A tyrosine sits on one strand of the target, where the starting binder meets it with both a helix and a strand of its own. The target is a putative thioesterase domain protein from Gammaproteobacteria, possibly just one domain of it, and the binder is a 63-residue miniprotein.

Target sequence: MIDLNAFEAECRRDIPLLTAMHLSFVDFNDLALTMEAPLAPNINNKGTAFGGSIASICLFGGWAVSTLAFLDNGIENTEIVVYKNEMTFERPARGHLVVKAYIEPDDFESCLARLKANDPERIRLDIHVDLFHEDKRCATMQGLYVVWLK

Starting binder: DVTITVEITVPDEDLIDPAIAKALSELEEAYGDFDYNARLTQEVYKNDDGYYVVRLTLIRRDQ

Structure prediction before any mutation:
Amino acid sequence: MIDLNAFEAECRRDIPLLTAMHLSFVDFNDLALTMEAPLAPNINNKGTAFGGSIASICLFGGWAVSTLAFLDNGIENTEIVVYKNEMTFERPARGHLVVKAYIEPDDFESCLARLKANDPERIRLDIHVDLFHEDKRCATMQGLYVVWLK
Amino acid sequence: DVTITVEITVPDEDLIDPAIAKALSELEEAYGDFDYNARLTQEVYKNDDGYYVVRLTLIRRDQ
Repeated sequence: MIDLNAFEAECRRDIPLLTAMHLSFVDFNDLALTMEAPLAPNINNKGTAFGGSIASICLFGGWAVSTLAFLDNGIENTEIVVYKNEMTFERPARGHLVVKAYIEPDDFESCLARLKANDPERIRLDIHVDLFHEDKRCATMQGLYVVWLK
Repeated sequence: DVTITVEITVPDEDLIDPAIAKALSELEEAYGDFDYNARLTQEVYKNDDGYYVVRLTLIRRDQ
């Protein structure tokens, strides 16, 4: 079982922005990561969540869920970089943020098999992130990440 | 629609993530906040000289 609190602490040491946003990990299970952040450190002058914060949280969520998924499968030496993404900002978020990042199982298993086979190519992995306030989706990201072994 | 594109070129793959963060900041400086009714796309490609180009495009619908 992954120690999610230890992972969060390590990420905060490496990425100071996570502390500034008060981004915290809630749960990781079955290729899905749930994170939370309060509005206050991420608020714009209109009283809603700042677009830059939403974008940063979603991009980090994709990296985090994939890193955790590989750790859960015994792979600790991945490099994971987002090469393409599309985010849609659908409605303003006026309070507490709940973020759900996830990977389709078939996509993950295909990527994992290639990594275990020491495929020399950079391997593509689609990752999805949804951001909610009060159970209504406020933003969504579809990201194409590229994965390889260090 | 209002469309704004920011491109940043970096020599190494490990500089892509910082470039994305910088490009987001530049988009916000040029446009302002994009908290809803907007679409953001990002892509990274390697140019002919072997450098990585990070391109972010913000599309926001006029009211």

Nothing here is measured at the bench: all structures and all effects on binding come from a model.

That tyrosine is Tyr83. The binder's second strand, from Asn37 to Val44, pairs through backbone hydrogen bonds with the target strand running from Tyr83 to Phe89. The binder's first helix lies alongside, and the loop between its helix and strand reaches the target's Asn44, Phe50 and Gly51. Each mutant carries one or more swaps in the binder and is compared with the reference, the best design so far.

The first mutant, Asn37 to Glu with Tyr52 to Thr, is predicted to be harmful. Position 37 keeps its backbone bond to the target's Phe89, while position 52 gives up a faint touch on the target's Tyr83. The binder's Glu13 and Ile16 also lose contact with the target's Trp148 and Tyr83, respectively, so the cost may be indirect.

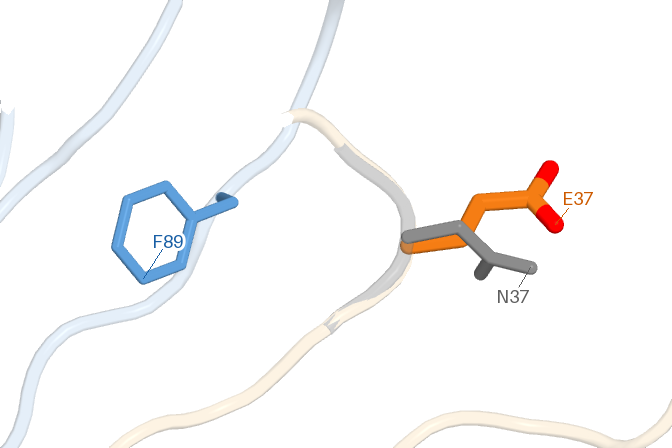
Asn37 to Glu near the target's Phe89, with the old side chain gray, the new one orange and target residues blue. Dashes in these pictures mark polar contacts in a single prediction; the text goes by what most predictions agree on, which may be fewer bonds.

Glu28 to Ile, Gln42 to Glu and Val44 to Ile together are computed to be unfavorable. Ile28 still meets the target's Phe50 but cannot hydrogen-bond to its Gly52, and Ile44 shifts its side-chain contact from the target's Tyr83 to Val82. Glu42 loses the bond to that valine's backbone, plausibly because a carboxylate cannot donate a hydrogen bond as an amide does.

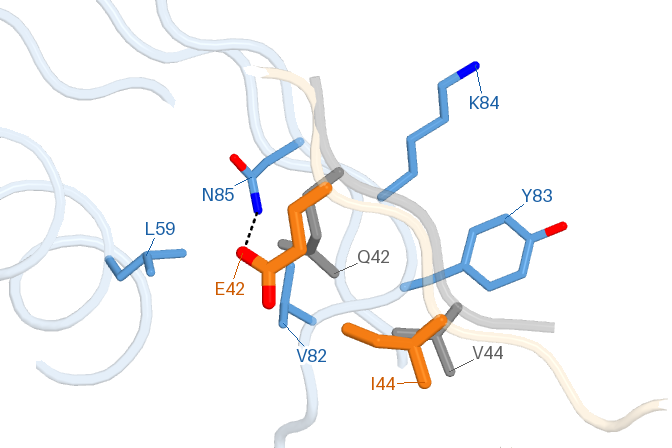
Gln42 to Glu and Val44 to Ile beside the target's Val82, Tyr83 and Asn85.

Asp14 to Glu with Asp17 to Asn is predicted to be helpful. Glu14 reaches the target's Glu79. Where Asp17 only grazes the surface, Asn17 rests against the target's Val81 and hydrogen-bonds to the backbone of Ile80 and Val82. An amide can both donate and accept, which probably suits exposed backbone, although neither swap is tested alone. This pair becomes part of the reference.

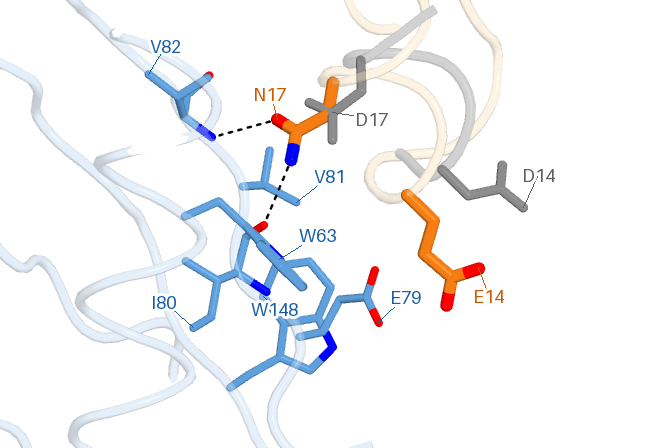
Asp17 to Asn and Asp14 to Glu by the target's Glu79, Ile80, Val81 and Val82.

On its own, Gln42 to Trp is computed to be unfavorable. The large ring finds the target's Leu59 and Val82, but the glutamine's side-chain bonds to the target's Asn85 and to the backbone of Val82 and Tyr83 disappear. Extra nonpolar contact apparently does not pay for them.

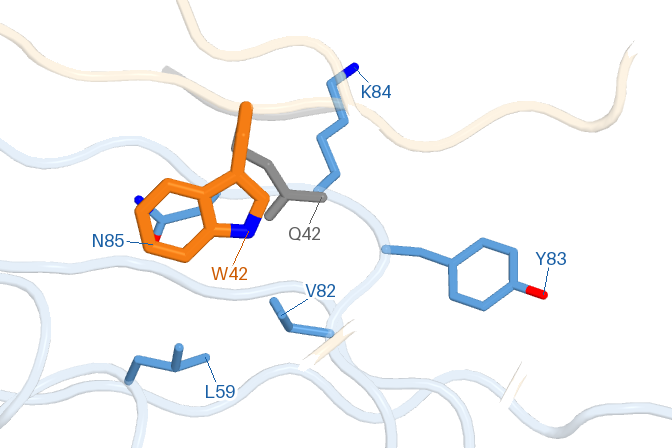
Gln42 to Trp among the target's Leu59, Val82, Tyr83 and Asn85.

Combining Phe34 to Arg, Gln42 to Ser and Glu43 to Asp is predicted to be very harmful. Arg34 makes no lasting contact where the phenyl ring lay against the target's Gly51 and Phe89. Ser42 still bonds to the target's Asn85 but seems too short to reach the Val82 and Tyr83 backbone. Asp43 settles against the target's Lys84, evidently too little to compensate.

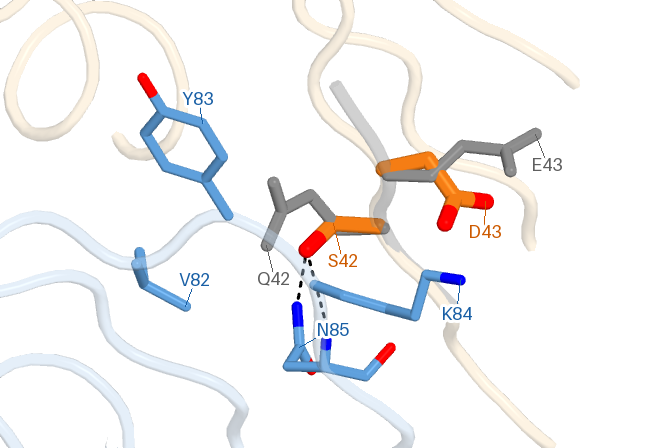
Gln42 to Ser and Glu43 to Asp along the target's Val82 to Asn85.

Asp35 to Ser, Ala38 to Ser and Arg39 to Lys make a mutant computed to be unfavorable. Ser35 trades a hydrogen bond with the target's Thr48 for one with the Ala49 backbone. Ser38 keeps its hold on the target's Phe89, and Lys39 keeps the salt bridge to the target's Glu86. These contacts leave the result largely unexplained.

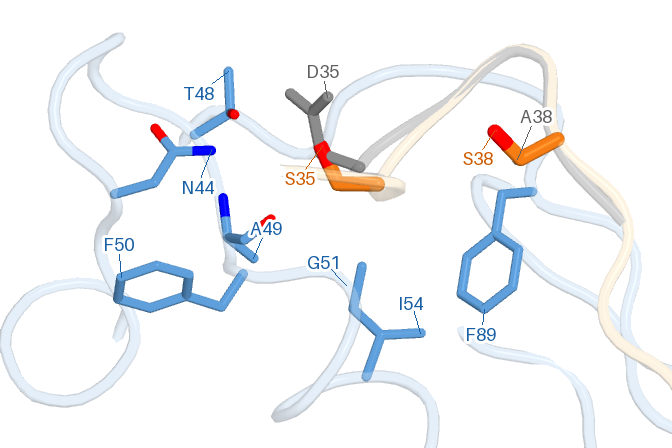
Asp35 to Ser and Ala38 to Ser near the target's Thr48, Ala49 and Phe89.

Ala38 to Ile plus Gln42 to Met is computed to be strongly unfavorable. Ile38 meets the target's Phe89 as alanine does. Methionine has roughly glutamine's reach and touches the target's Val82 and Asn85, but makes none of the amide's hydrogen bonds. The binder's Asn17 also loses its bond to the target's Ile80, suggesting that the disturbance spreads to the helix.

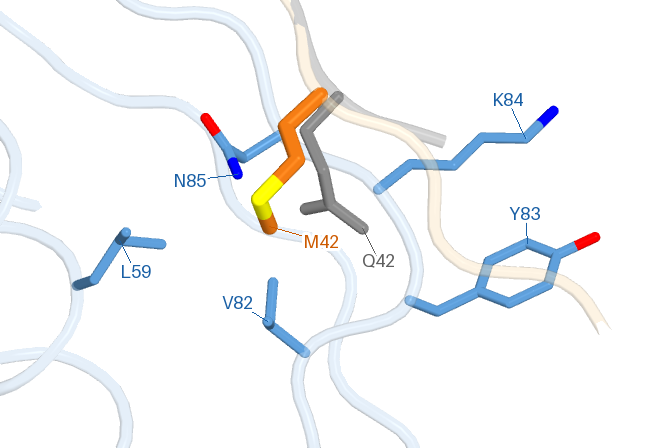
Gln42 to Met beside the target's Leu59, Val82 and Asn85.

The mutant with Ile16 to Phe, Asp33 to Ser and Gln42 to Thr is predicted to be very harmful. Phe16 retains the contacts with the target's Val81 and Tyr83. Ser33 keeps a bond to the target's Asn44 but drops the one to the Gly51 backbone, and Thr42 misses the target's Val82 and Tyr83 backbone. Either polar loss could contribute.

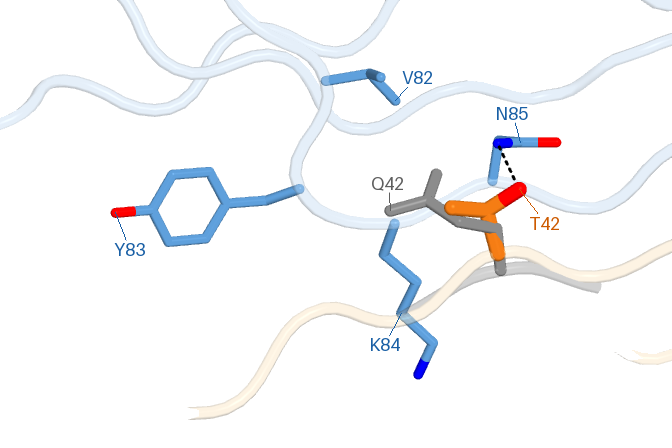
Gln42 to Thr facing the target's Val82, Tyr83, Lys84 and Asn85.

Glu28 to Ile, this time alone, is predicted to be helpful. The glutamate's hydrogen bond to the backbone of the target's Gly52 gives way to contact with its Phe50. A nonpolar side chain likely suits that ring better than a charge that is costly to strip of water. The earlier mutant containing Ile28 was therefore probably held back by its other swaps. Ile28 joins the reference.

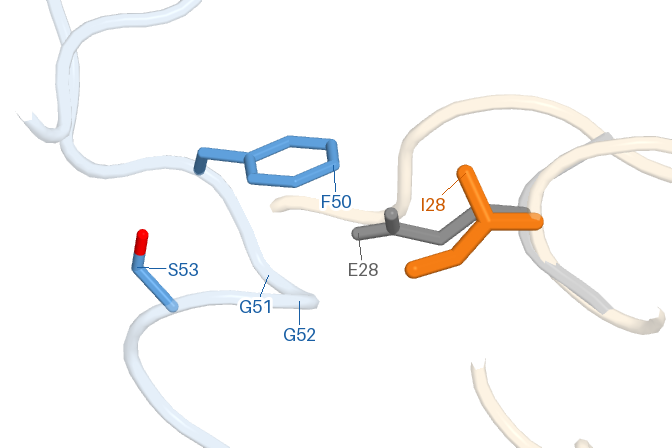
Glu28 to Ile near the target's Phe50, Gly51 and Gly52.

Pairing Glu13 to Leu with Asp35 to Glu is computed to be unfavorable. Leu13 still touches the target's Arg122 and Trp148, but forfeits the salt bridge to the arginine and the hydrogen bond to Tyr83. Glu35 keeps the salt bridge Asp35 now makes with the target's Lys46 and adds a bond to Thr48, so position 13 is the likelier source of the cost.

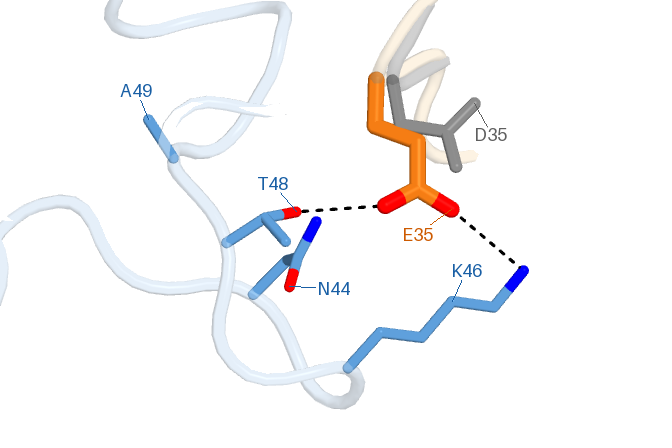
Asp35 to Glu by the target's Asn44, Lys46 and Thr48.

The single swap Leu40 to Ala is predicted to be harmful. Backbone pairing with the target's Met87 survives, but a methyl group no longer reaches the methionine's side chain. The lost nonpolar contact is the simplest explanation.

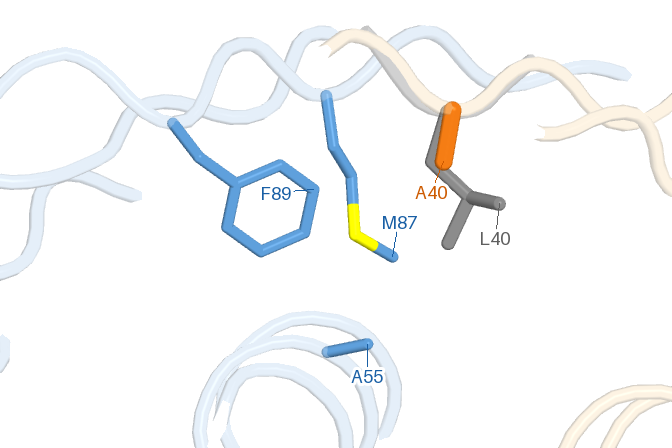
Leu40 to Ala opposite the target's Ala55, Met87 and Phe89.

Asp35 to Ser with Arg60 to Lys is predicted to be harmless, with no real gain. Ser35 exchanges the salt bridge to the target's Lys46 for a hydrogen bond to its Asn44. Lys60 stays clear of the target, whereas Arg60 holds a positive charge close to that same lysine. Losing an attraction and a repulsion may cancel out, and the reference stands.

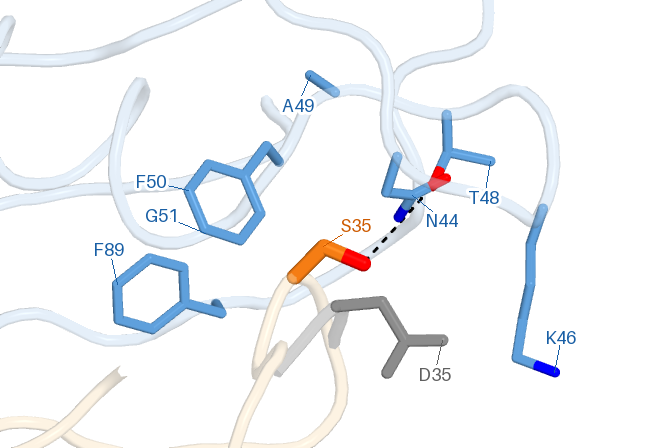
Asp35 to Ser near the target's Asn44, Lys46 and Thr48.

Together, Leu24 to Tyr, Phe34 to Tyr and Asn37 to Leu are computed to be strongly unfavorable. Tyr24 extends beyond the target's Ala55 to Leu59 and Met87, and Tyr34 adds a hydrogen bond to the target's Gly51 backbone. Leu37, however, loses the backbone pairing with the target's Phe89. Perhaps the bulkier rings pry that end of the strand loose; more contacts need not mean a better fit.

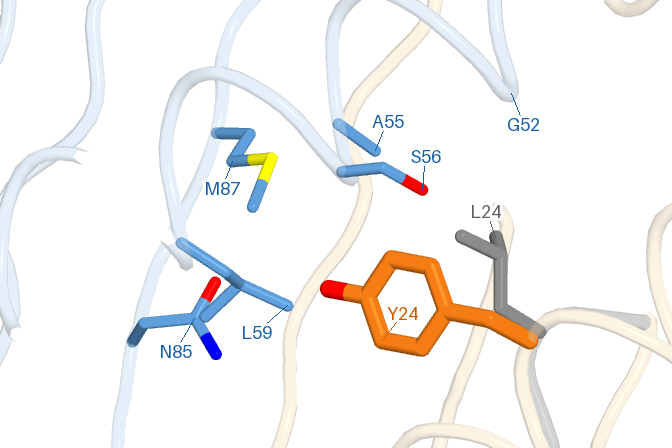
Leu24 to Tyr near the target's Ala55, Leu59 and Met87.

Ile20 to Thr, Thr41 to Met and Val44 to Thr are jointly computed to be favorable. Thr20 and Met41 preserve the contacts with the target's Val82 and Glu86, respectively. Thr44 has nearly valine's shape and still lies against the target's Tyr83, while its hydroxyl adds a bond to that residue's backbone. This may explain the gain, but the swaps are not separated, and all three enter the reference.

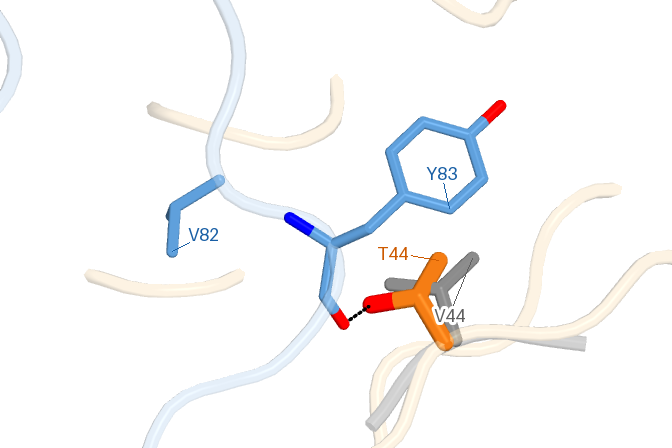
Val44 to Thr beside the target's Val82 and Tyr83.

For Glu29 to Ala, the effect is predicted to be neutral. Neither side chain at this helix position engages the target in any lasting way, and the glutamate stays.

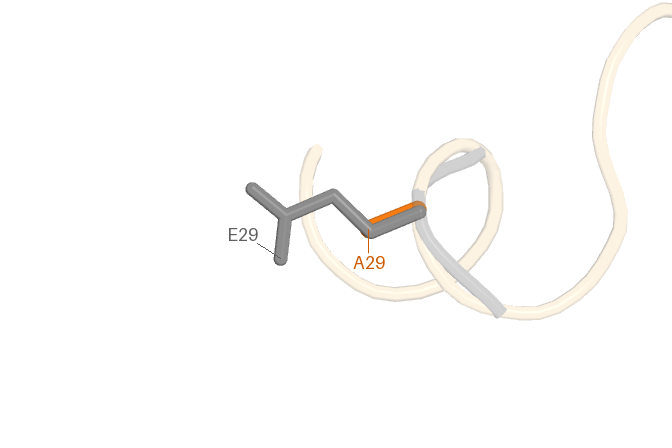
Glu29 to Ala, with no target residue close enough to draw.

Leu15 to Glu, Asp35 to Ser and Tyr52 to Phe are predicted to be harmless, and are not kept. Position 15 remains away from the target, and Phe52 brushes the target's Tyr83 as the tyrosine does. Ser35 again gives up the salt bridge to the target's Lys46, and the binder's Arg60 again ceases to crowd that lysine, so the same cancellation may apply.

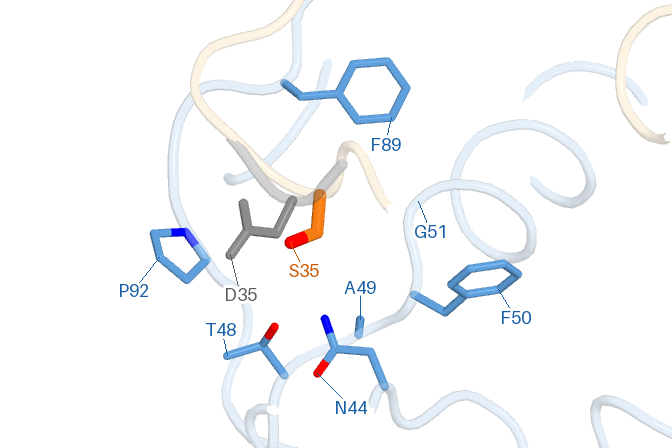
Asp35 to Ser near the target's Asn44, Thr48, Ala49 and Phe50.

Leu40 to Phe is computed to be unfavorable. The ring touches the target's Phe89 as well as Met87, but the binder's Ala38 loses its side-chain contact with Phe89, and its Asp33 lets go of the target's Phe50 and Gly51. Alanine seems too small here, and phenylalanine large enough to displace its neighbors.

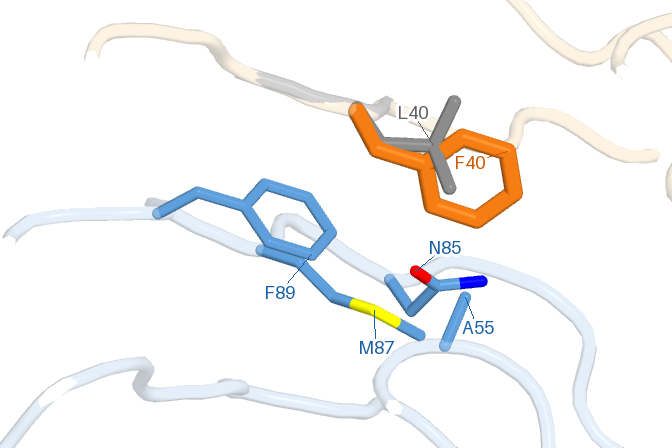
Leu40 to Phe among the target's Ala55, Asn85, Met87 and Phe89.

Val10 to Ala is predicted to make little difference. This position in the binder's first strand has no stable contact with the target before or after, and the reference keeps valine.

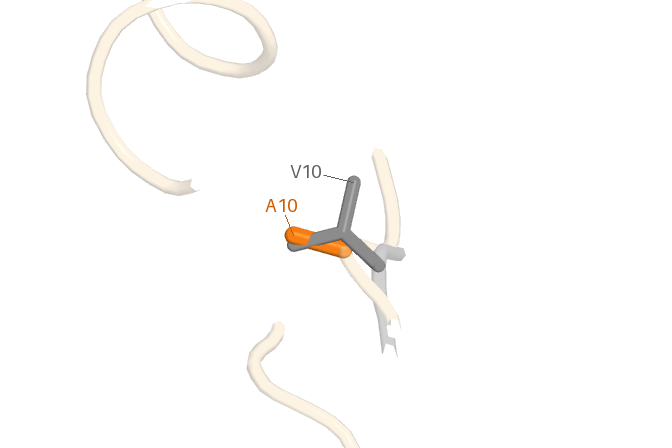
Val10 to Ala, too far from the target for any of its residues to be drawn.

The best design overall carries Asp14 to Glu, Asp17 to Asn, Ile20 to Thr, Glu28 to Ile, Thr41 to Met and Val44 to Thr. It is predicted to be far better than the start, with a confidently modelled interface.

Final binder: DVTITVEITVPDEELINPATAKALSELIEAYGDFDYNARLMQETYKNDDGYYVVRLTLIRRDQ

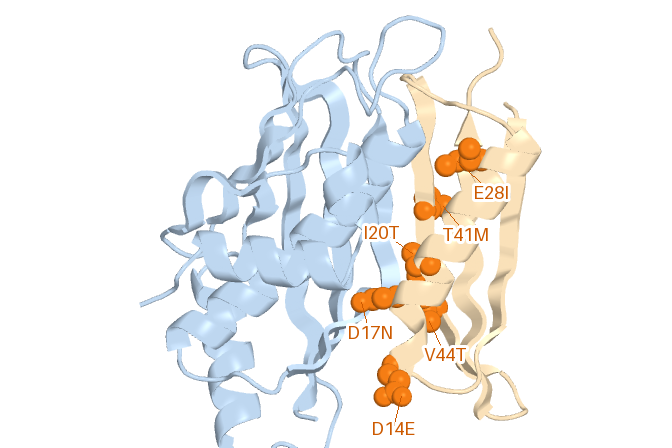
The final complex, target pale blue and binder pale orange, with side chains that differ from the start as orange spheres.

The predictions favor a binder that pairs a strand with the target's Tyr83 to Phe89 and offers polar side chains to the exposed backbone from Ile80 to Tyr83. Gln42 appears central, since every mutant replacing it fares worse, although only tryptophan is tested alone. Asn17 and Thr44, each gained alongside other swaps, serve the same stretch of backbone.

For nonpolar contacts, the predictions favor medium-sized aliphatic side chains: Leu40 against the target's Met87, and Ile28 against its Phe50. With less direct evidence, they support keeping the binder's Glu13 by the target's Arg122 and Tyr83, Phe34 by the target's Phe89, and Asp33 by the target's Asn44 and Gly51. Binder positions 10, 15, 29 and 35 appear tolerant. The changes to avoid are shrinking or enlarging Leu40, trading the amide of Gln42 for bulk, and adding contacts at the expense of strand pairing.